# Refining a minibinder against a LysR substrate-binding protein

The target is the substrate-binding protein of a LysR family transcriptional regulator from Delftia, possibly a single domain. Its site combines a strand available for backbone pairing with largely nonpolar patches on nearby helices and strands.

Target sequence: MLRGDFDLAVSFDPEPHADLEILACFDEPVVAVGLKPRRRRRLLELSEVANHPLALLPSEYAMRRQLDNAFAAQGLKPGVHLESDTLEDLVHAARENGMVALLNGAAAMSLDVQDAVPLTERNLGRQACLVRSRSRHHGFAAQYVWDELSAATPTLPPAWGRRVAAAC

The 81-residue starting minibinder: MSRKFRIPPSGKNETEEIRIKVFNDITIIIRFVPPDDDPDDVEITIEADDDDDDDDEDPPDAMLASFIFKFIFKLIEEYLN

Predicted structure:
């Protein structure tokens, strides 16, 4: 996990360990591009998404495996019509070819996709966390940065929800 | 990306370096350099070292690491200004 020459790390879903201090930073949802939720809803269900041709990342990505497992758990068998590790291709397929793309929330944000809709399934997505050694002595600068980052509230899209870093 | 900031001093005449690993894609290096003429201040420089070879530009985690780097940089900048 945190080994070698790093004072702290930002990691997704780090494994608990007696030697690590771990604080939640934010939750990143899986989002859909190319499908609108029903009137007055802000989220989409996997069952709604599964009715459409999908544009997805290849299976070597953890998010894709999470999706495949979630579809299988609900007995859903969507058609994957495009597979690409180029995120712009996935968004383009949703915009131009009648597909639904599923992306990590931050990827959609970095591409400035304004019509992305989070999925309702909370077990999809990942949690970004601050991580540091409990047993290593931290100098002033490392402690200062840790304190500032752990107290910060990131600016995220409203639909993501927010987490305040929790003290251990 | 280097910027100079003011923070409360921690120790005398010592440069400190912090390394932050972000999703295995980016190492953010923060250096705290005491100015010669004002021991109450510390200058901060922030650099990013992209660990990826040039054939790694496709992974979605690299784009997310860039987003997280910008977020961390913005947080530090806001607290120092």
């Amino acid at each position: 996990m945190l080994r070698g020459d790093f004072d702290l790390a930002v990691s997704f879903d780090p494994e608990p360990h007696a030697d690590l201090e771990i604080l939640a930073c934010f939750d990143e949802p899986v989002v859909a591009v190319g499908l609108k939720p029903r009137r007055r809803r802000r989220l989409l269900e996997l069952s709604e998404v599964a009715n459409h041709p999908l544009a997805l990342l290849p299976s070597e990505y953890a998010m894709r495996r999470q999706l495949d497992n979630a579809f299988a758990a609900q007995g859903l068998k969507p058609g994957v019509h495009l597979e690409s590790d180029t995120l712009e291709d996935l968004v383009h397929a949703a915009r131009e070819n009648g597909m639904v793309a599923l992306l990590n929330g931050a990827a959609a944000m970095s591409l400035d996709v304004q019509d992305a809709v989070p999925l309702t399934e909370r077990n999809l997505g990942r949690q970004a966390c601050l991580v540091r050694s409990r047993s290593r002595h931290h100098g002033f600068a490392a402690q200062y940065v840790w304190d500032e980052l752990s107290a910060a509230t990131p600016t995220l899209p409203p639909a993501w929800g927010r987490r305040v870093a929790a003290a251990c | 990306m280097s910027r100079k900031f003011r923070i409360p001093p921690s120790g005398k005449n010592e440069t400190e370096e912090i390394r932050i690993k972000v999703f295995n894609d980016i190492t953010i290096i923060i250096r705290f350099v005491p100015p010669d003429d004002d021991p109450d201040d510390v200058e901060i420089t922030i650099e990013a070292d992209d660990d990826d070879d040039d054939d790694d530009e496709d992974p979605p985690d690299a784009m997310l690491a860039s987003f997280i780097f910008k977020f961390i940089f913005k947080l530090i900048e806001e607290y120092l200004n």

Every structure and binding outcome here is a prediction from a modelled interface, not a measurement. Each round makes several replacements in the baseline, the best design so far. Residues belong to the binder unless marked as the target's.

## Round 1

Glu16Arg, Leu64Phe and Tyr79Met leave computed binding about level. The larger Phe64 keeps leucine's contacts with target Phe12, Glu28 and Ala106 and also reaches target Phe26 and Ala128. However, Arg16 loses glutamate's hydrogen bond to the backbone of target Ala141, while position 79 trades target Glu148 for Tyr144. Gains and losses may cancel, and the baseline stays.

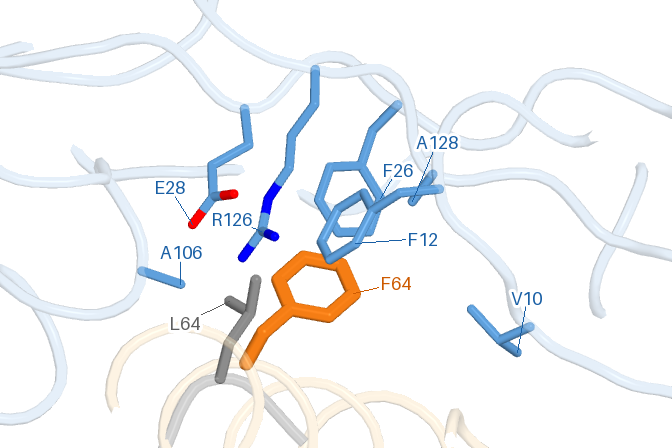
Leu64Phe beside target Phe12, Phe26, Glu28 and Ala106, with the old side chain gray, the new one orange and target residues blue. Each close-up shows one of several predicted models, with close polar atoms joined by dashes; the text counts only contacts that most of the models share.

## Round 2

With Ile7Leu, Arg19Tyr, Phe23Met and Ile30Glu, the design is predicted to bind more weakly and is dropped. No reliable pose emerges, so only the old contacts offer clues. Arg19 and Phe23 pair with the target's backbone, and Ile30 rests on target Val145. Placing charged glutamate against that valine is a plausible cost.

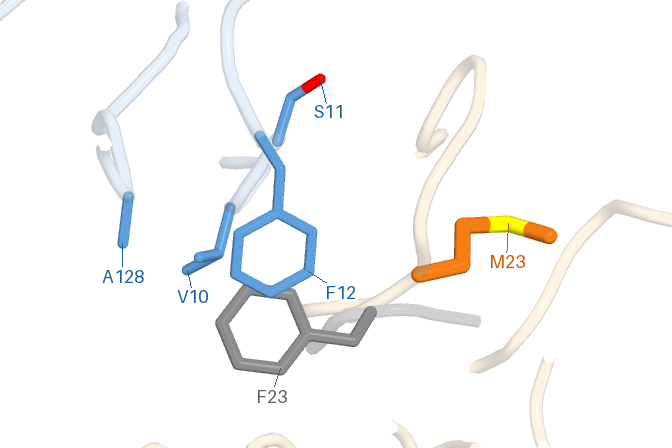
Phe23Met near target Val10, Ser11, Phe12 and Ala128.

## Round 3

Together, Ile20Leu, Phe23Leu and Leu64His are predicted to be harmless, though no improvement. Leu20 adds target Ala9, Leu23 keeps the backbone bond to target Val10 but packs less widely, and His64 finds no lasting partner. The binder shifts, and Asp61 loses its salt bridge to target Arg126. These contacts do not explain the even result. The baseline is unchanged.

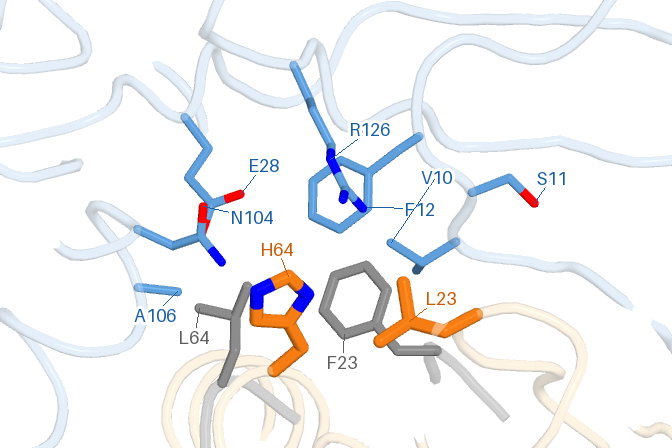
Phe23Leu and Leu64His with target Val10, Phe12, Glu28 and Ala106.

## Round 4

After Ser10Ala, Glu17Ser and Ile72Phe, the modelled interaction is about as strong as before. Each position keeps its partner: Ala10 touches target Phe140, Ser17 grazes target Asp7, and Phe72 lies against target Leu149. The larger ring seems to add little, and nothing is carried forward.

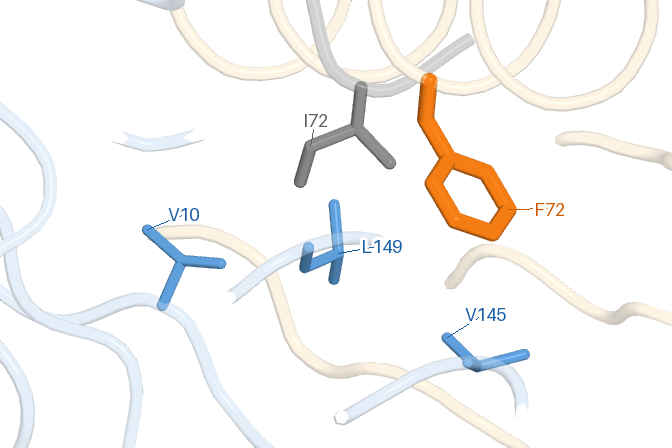
Ile72Phe among target Val10, Val145 and Leu149.

## Round 5

Val22Leu, Asp61Glu and Leu64Asn make little difference to computed binding, so the baseline holds. Leu22 still meets target Val10, and Glu61 preserves the negative charge that pairs with target Arg126. Polar Asn64 gives up most of leucine's packing. With phenylalanine and histidine also tolerated, position 64 appears permissive in this baseline.

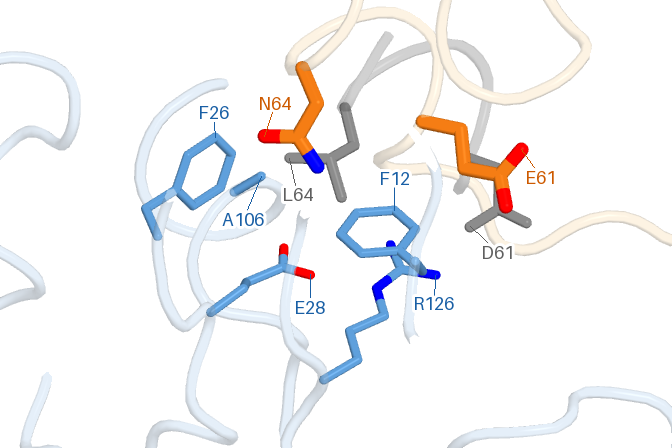
Leu64Asn and Asp61Glu near target Phe12, Glu28, Ala106 and Arg126.

## Round 6

Ile18Arg, Lys21Glu and Tyr79Phe make the design less likely to bind, by the model, and are discarded. Its placement is uncertain. In the baseline, Ile18 nestles against target Ala141, Ala142 and Val145, small nonpolar residues that probably suit arginine poorly. Glu21 also reverses a charge beside target Phe6, and Phe79 removes a hydroxyl near target Glu148, so the cause is not isolated.

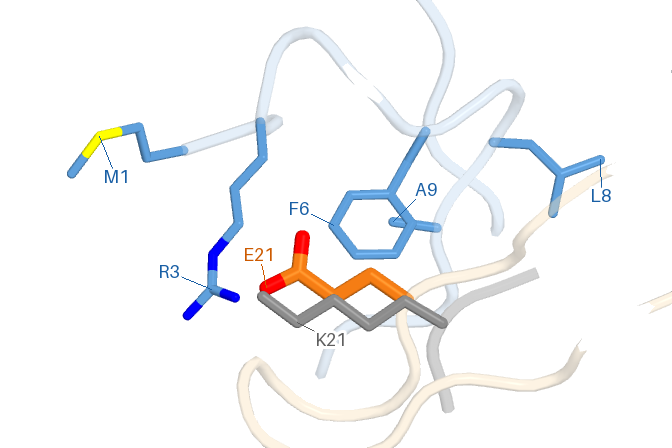
Lys21Glu beside target Arg3, Phe6, Leu8 and Ala9.

## Round 7

With Glu17Arg, Phe23Val, Phe32Val and Asp61Trp, computed binding goes down and the baseline stands. The model finds no dependable arrangement. Tryptophan cannot reproduce Asp61's salt bridge to target Arg126, and valine may be too short to cover target Ala141 and Val145 as Phe32 does.

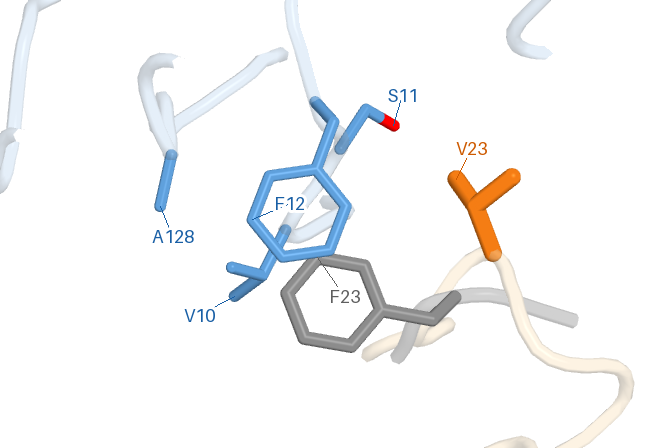
Phe23Val laid onto the earlier design's pose, near target Val10, Ser11, Phe12 and Ala128.

## Round 8

The combination of Ile18Ser, Lys21Trp and Met63Asn is predicted to be harmful and is set aside. Its new contacts cannot be trusted. Smaller polar residues replace Ile18, by target Val145, and Met63, by target Leu87 and Ser110, which likely sacrifices nonpolar packing. Bulky tryptophan may also fit poorly where Lys21 lies along target Phe6.

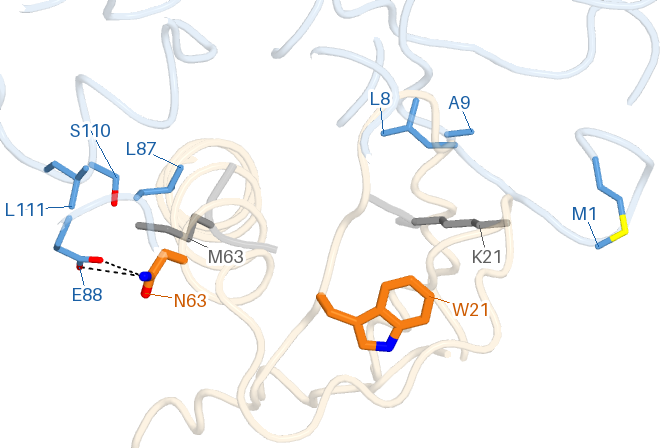
Met63Asn and Lys21Trp with target Leu8, Ala9, Leu87 and Ser110.

## Round 9

Val22Ile, Phe32Met, Asp58Leu and Ile68Val yield a design predicted to bind about as tightly as the baseline, which remains. Val68 keeps target Phe26 and adds target Val10, which Ile22 now only brushes. Met32 holds target Ala141 but loses target Val145, and Leu58 gives up a faint contact with target Tyr61. Keeping the packed positions nonpolar may be why little changes.

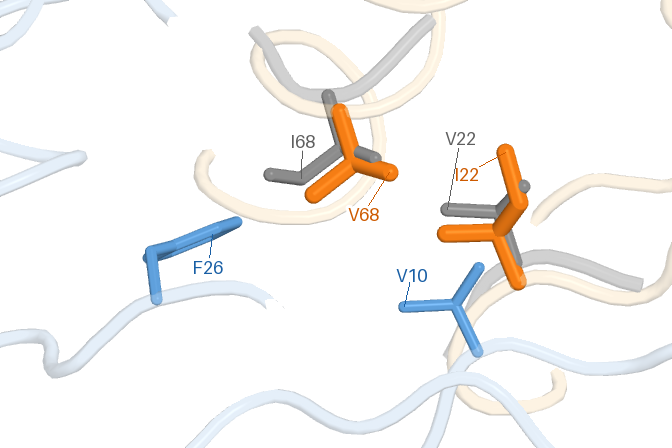
Ile68Val and Val22Ile beside target Val10 and Phe26.

## Round 10

With Ile18Val, Pro60Ile, Asp61Glu and Phe71His, computed binding goes up, and this design becomes the baseline. Pro60 has no stable partner, whereas Ile60 reaches target Leu87, Asn104 and Ala107. Val18 retains all of isoleucine's partners, Glu61 adds target Phe12 to its salt bridge, and position 71 moves from target Pro154 to Leu156. The new packing at 60 is an attractive explanation, but no variant tests it alone.

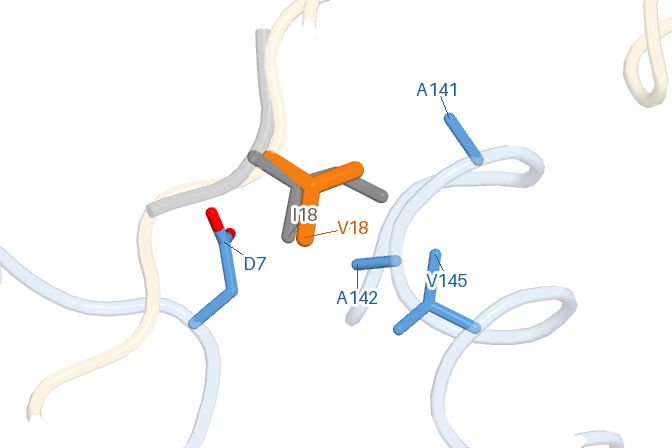
Ile18Val against target Asp7, Ala141, Ala142 and Val145.

## Round 11

Lys21Val, Phe23Arg, Ile30Ser and Ile60Leu make the modelled interaction far weaker and are not kept. No convincing complex forms in the model. As in round 2, a polar residue replaces Ile30 against target Val145. Shortening Lys21 beside target Phe6, or bringing a charge toward target Phe12 at position 23, could also contribute.

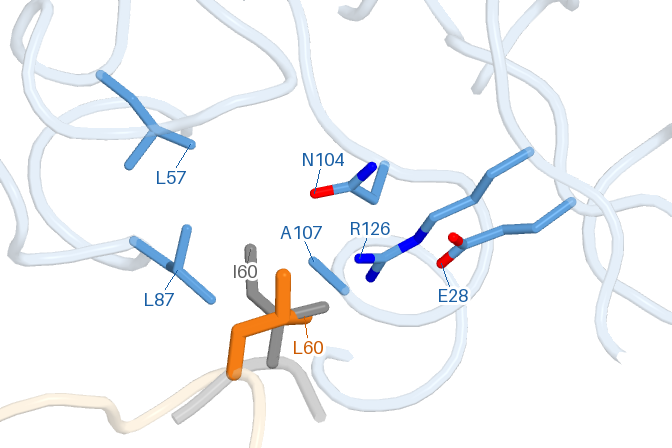
Ile60Leu laid onto the earlier design's pose, near target Leu87, Asn104 and Ala107.

## Round 12

Given Pro9Leu, Phe23Pro and Tyr79His, the design is predicted to bind far more tightly and takes over as the baseline. Unlike proline, Leu9 settles against target Phe140 and Tyr144, aromatic surfaces well suited to leucine. Pro23 has no backbone NH and loses the hydrogen bond to target Val10, yet still contacts target Phe12. Position 79 moves from target Tyr144, its partner in the previous baseline, to target Leu149.

The whole binder also shifts. Ile7 gains target Tyr144, Lys12 gains target Phe140 and Ile20 gains target Ala9, while Ile60 releases target Asn104 and Ala107, and Glu61 leaves target Phe12. Better coverage of the aromatic patch may outweigh these losses, though the replacements share the credit.

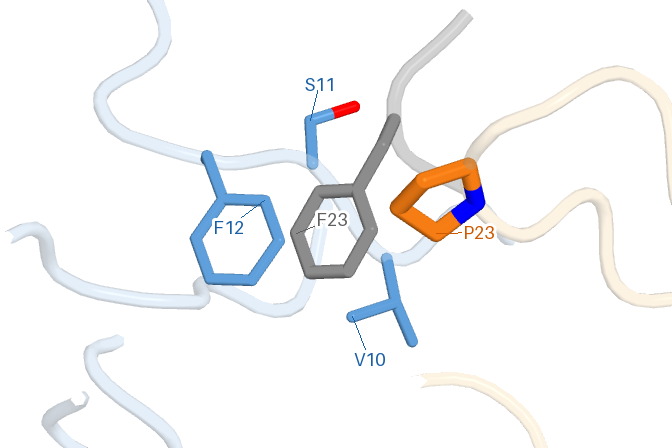
Phe23Pro beside target Val10, Ser11 and Phe12.

## Round 13

Lys21Ala, Thr27Val and Glu57Val send computed binding sharply down, so the baseline is retained. Ala21 keeps its backbone pairing and its contact with target Phe6, Val27 newly touches that ring, and position 57 still has no partner. Ile20 loses target Ala9, which Ala21 picks up, and His79 loses target Leu149. Such modest changes do not account for so large a drop.

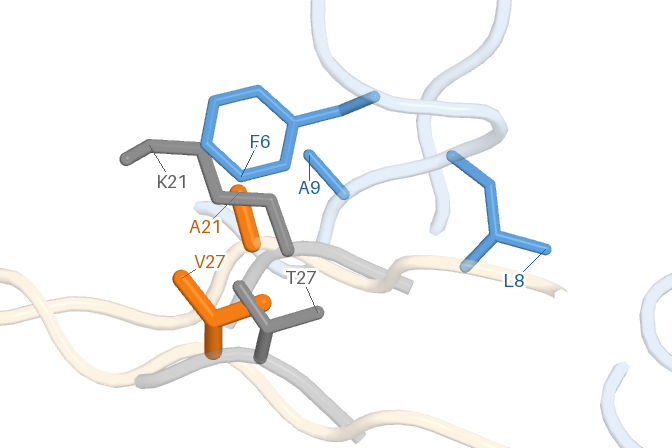
Lys21Ala and Thr27Val near target Phe6, Leu8 and Ala9.

## Round 14

Val18Lys, Glu61Arg and Ile68Glu are predicted to be very harmful together and are rejected. The pose is unresolved, but charges arrive at two largely nonpolar sites: Val18 faces target Ala141, Ala142 and Val145, and Ile68 now faces target Phe12, Ala106 and Trp160. Burying a charge strips away its water, a likely penalty here. Glu61 only skims target Tyr61 in this baseline, so its role is less clear.

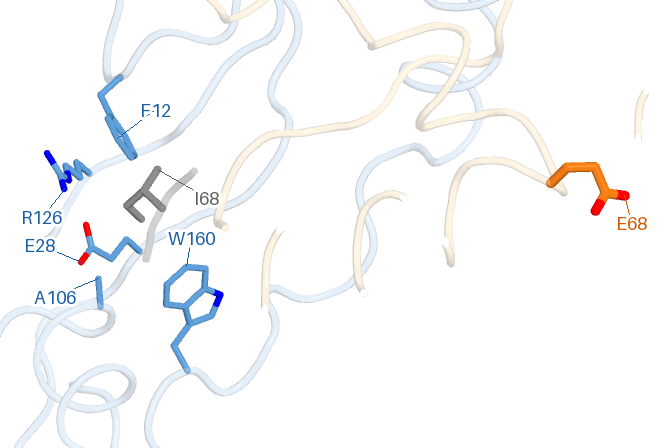
Ile68Glu laid onto the earlier design's pose, among target Phe12, Ala106 and Trp160.

## Round 15

Carrying Ile20Met, Phe32His, Glu61Ala and Ile68Val, the design is much less likely to bind, by the model, and the baseline stays. There is no trustworthy pose to inspect. Polar histidine may substitute poorly for Phe32 against target Ala141, Tyr144 and Val145, and methionine may disturb Ile20's fit by target Leu8 and Ala9. Val68 is tolerated in round 9, but its surroundings have since changed.

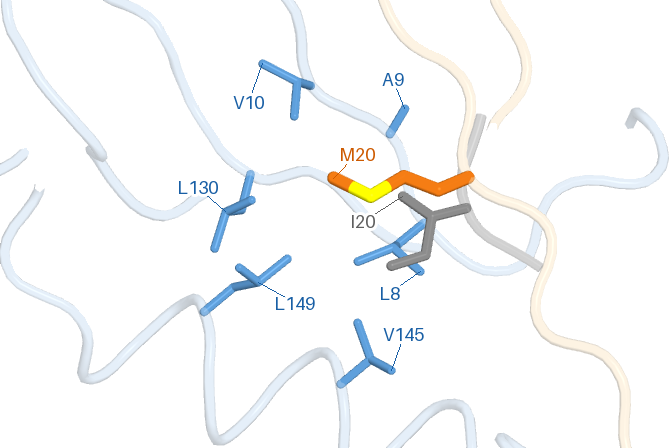
Ile20Met near target Leu8, Ala9, Val10 and Val145.

## The resulting design

The best design comes from round 12 and is predicted to bind far more tightly than the start, with a confidently modelled interface. It carries Pro9Leu, Ile18Val, Phe23Pro, Pro60Ile, Asp61Glu, Phe71His and Tyr79His.

Final sequence: MSRKFRIPLSGKNETEEVRIKVPNDITIIIRFVPPDDDPDDVEITIEADDDDDDDDEDPIEAMLASFIFKHIFKLIEEHLN

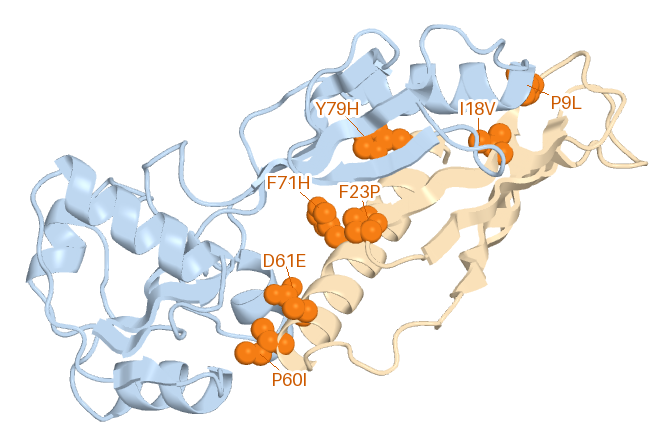
The whole final complex, with the target pale blue, the binder pale orange and side chains that differ from the start as orange spheres.

## What this target wants

The predictions favor a strand that pairs, through the backbone of Arg19 and Lys21, with target Asp7, Leu8 and Val10. Beside it they favor nonpolar cover for the target helix spanning Phe140 to Val145: leucine at 9, valine or isoleucine at 18, isoleucine at 30 and a large nonpolar residue such as phenylalanine at 32. The binder's helix supplies further packing, with Ile60 and Met63 on target Leu87, and Phe67, Ile68 and His71 around target Trp160. Position 23 can do without its aromatic ring, and 64 tolerates variety in the starting design.

The predictions argue against polar or charged residues at 18, 30, 32 and 68, and against replacing Lys21, since every design that does so has weaker computed binding. Because the replacements always come in groups, these preferences remain inferences about each position.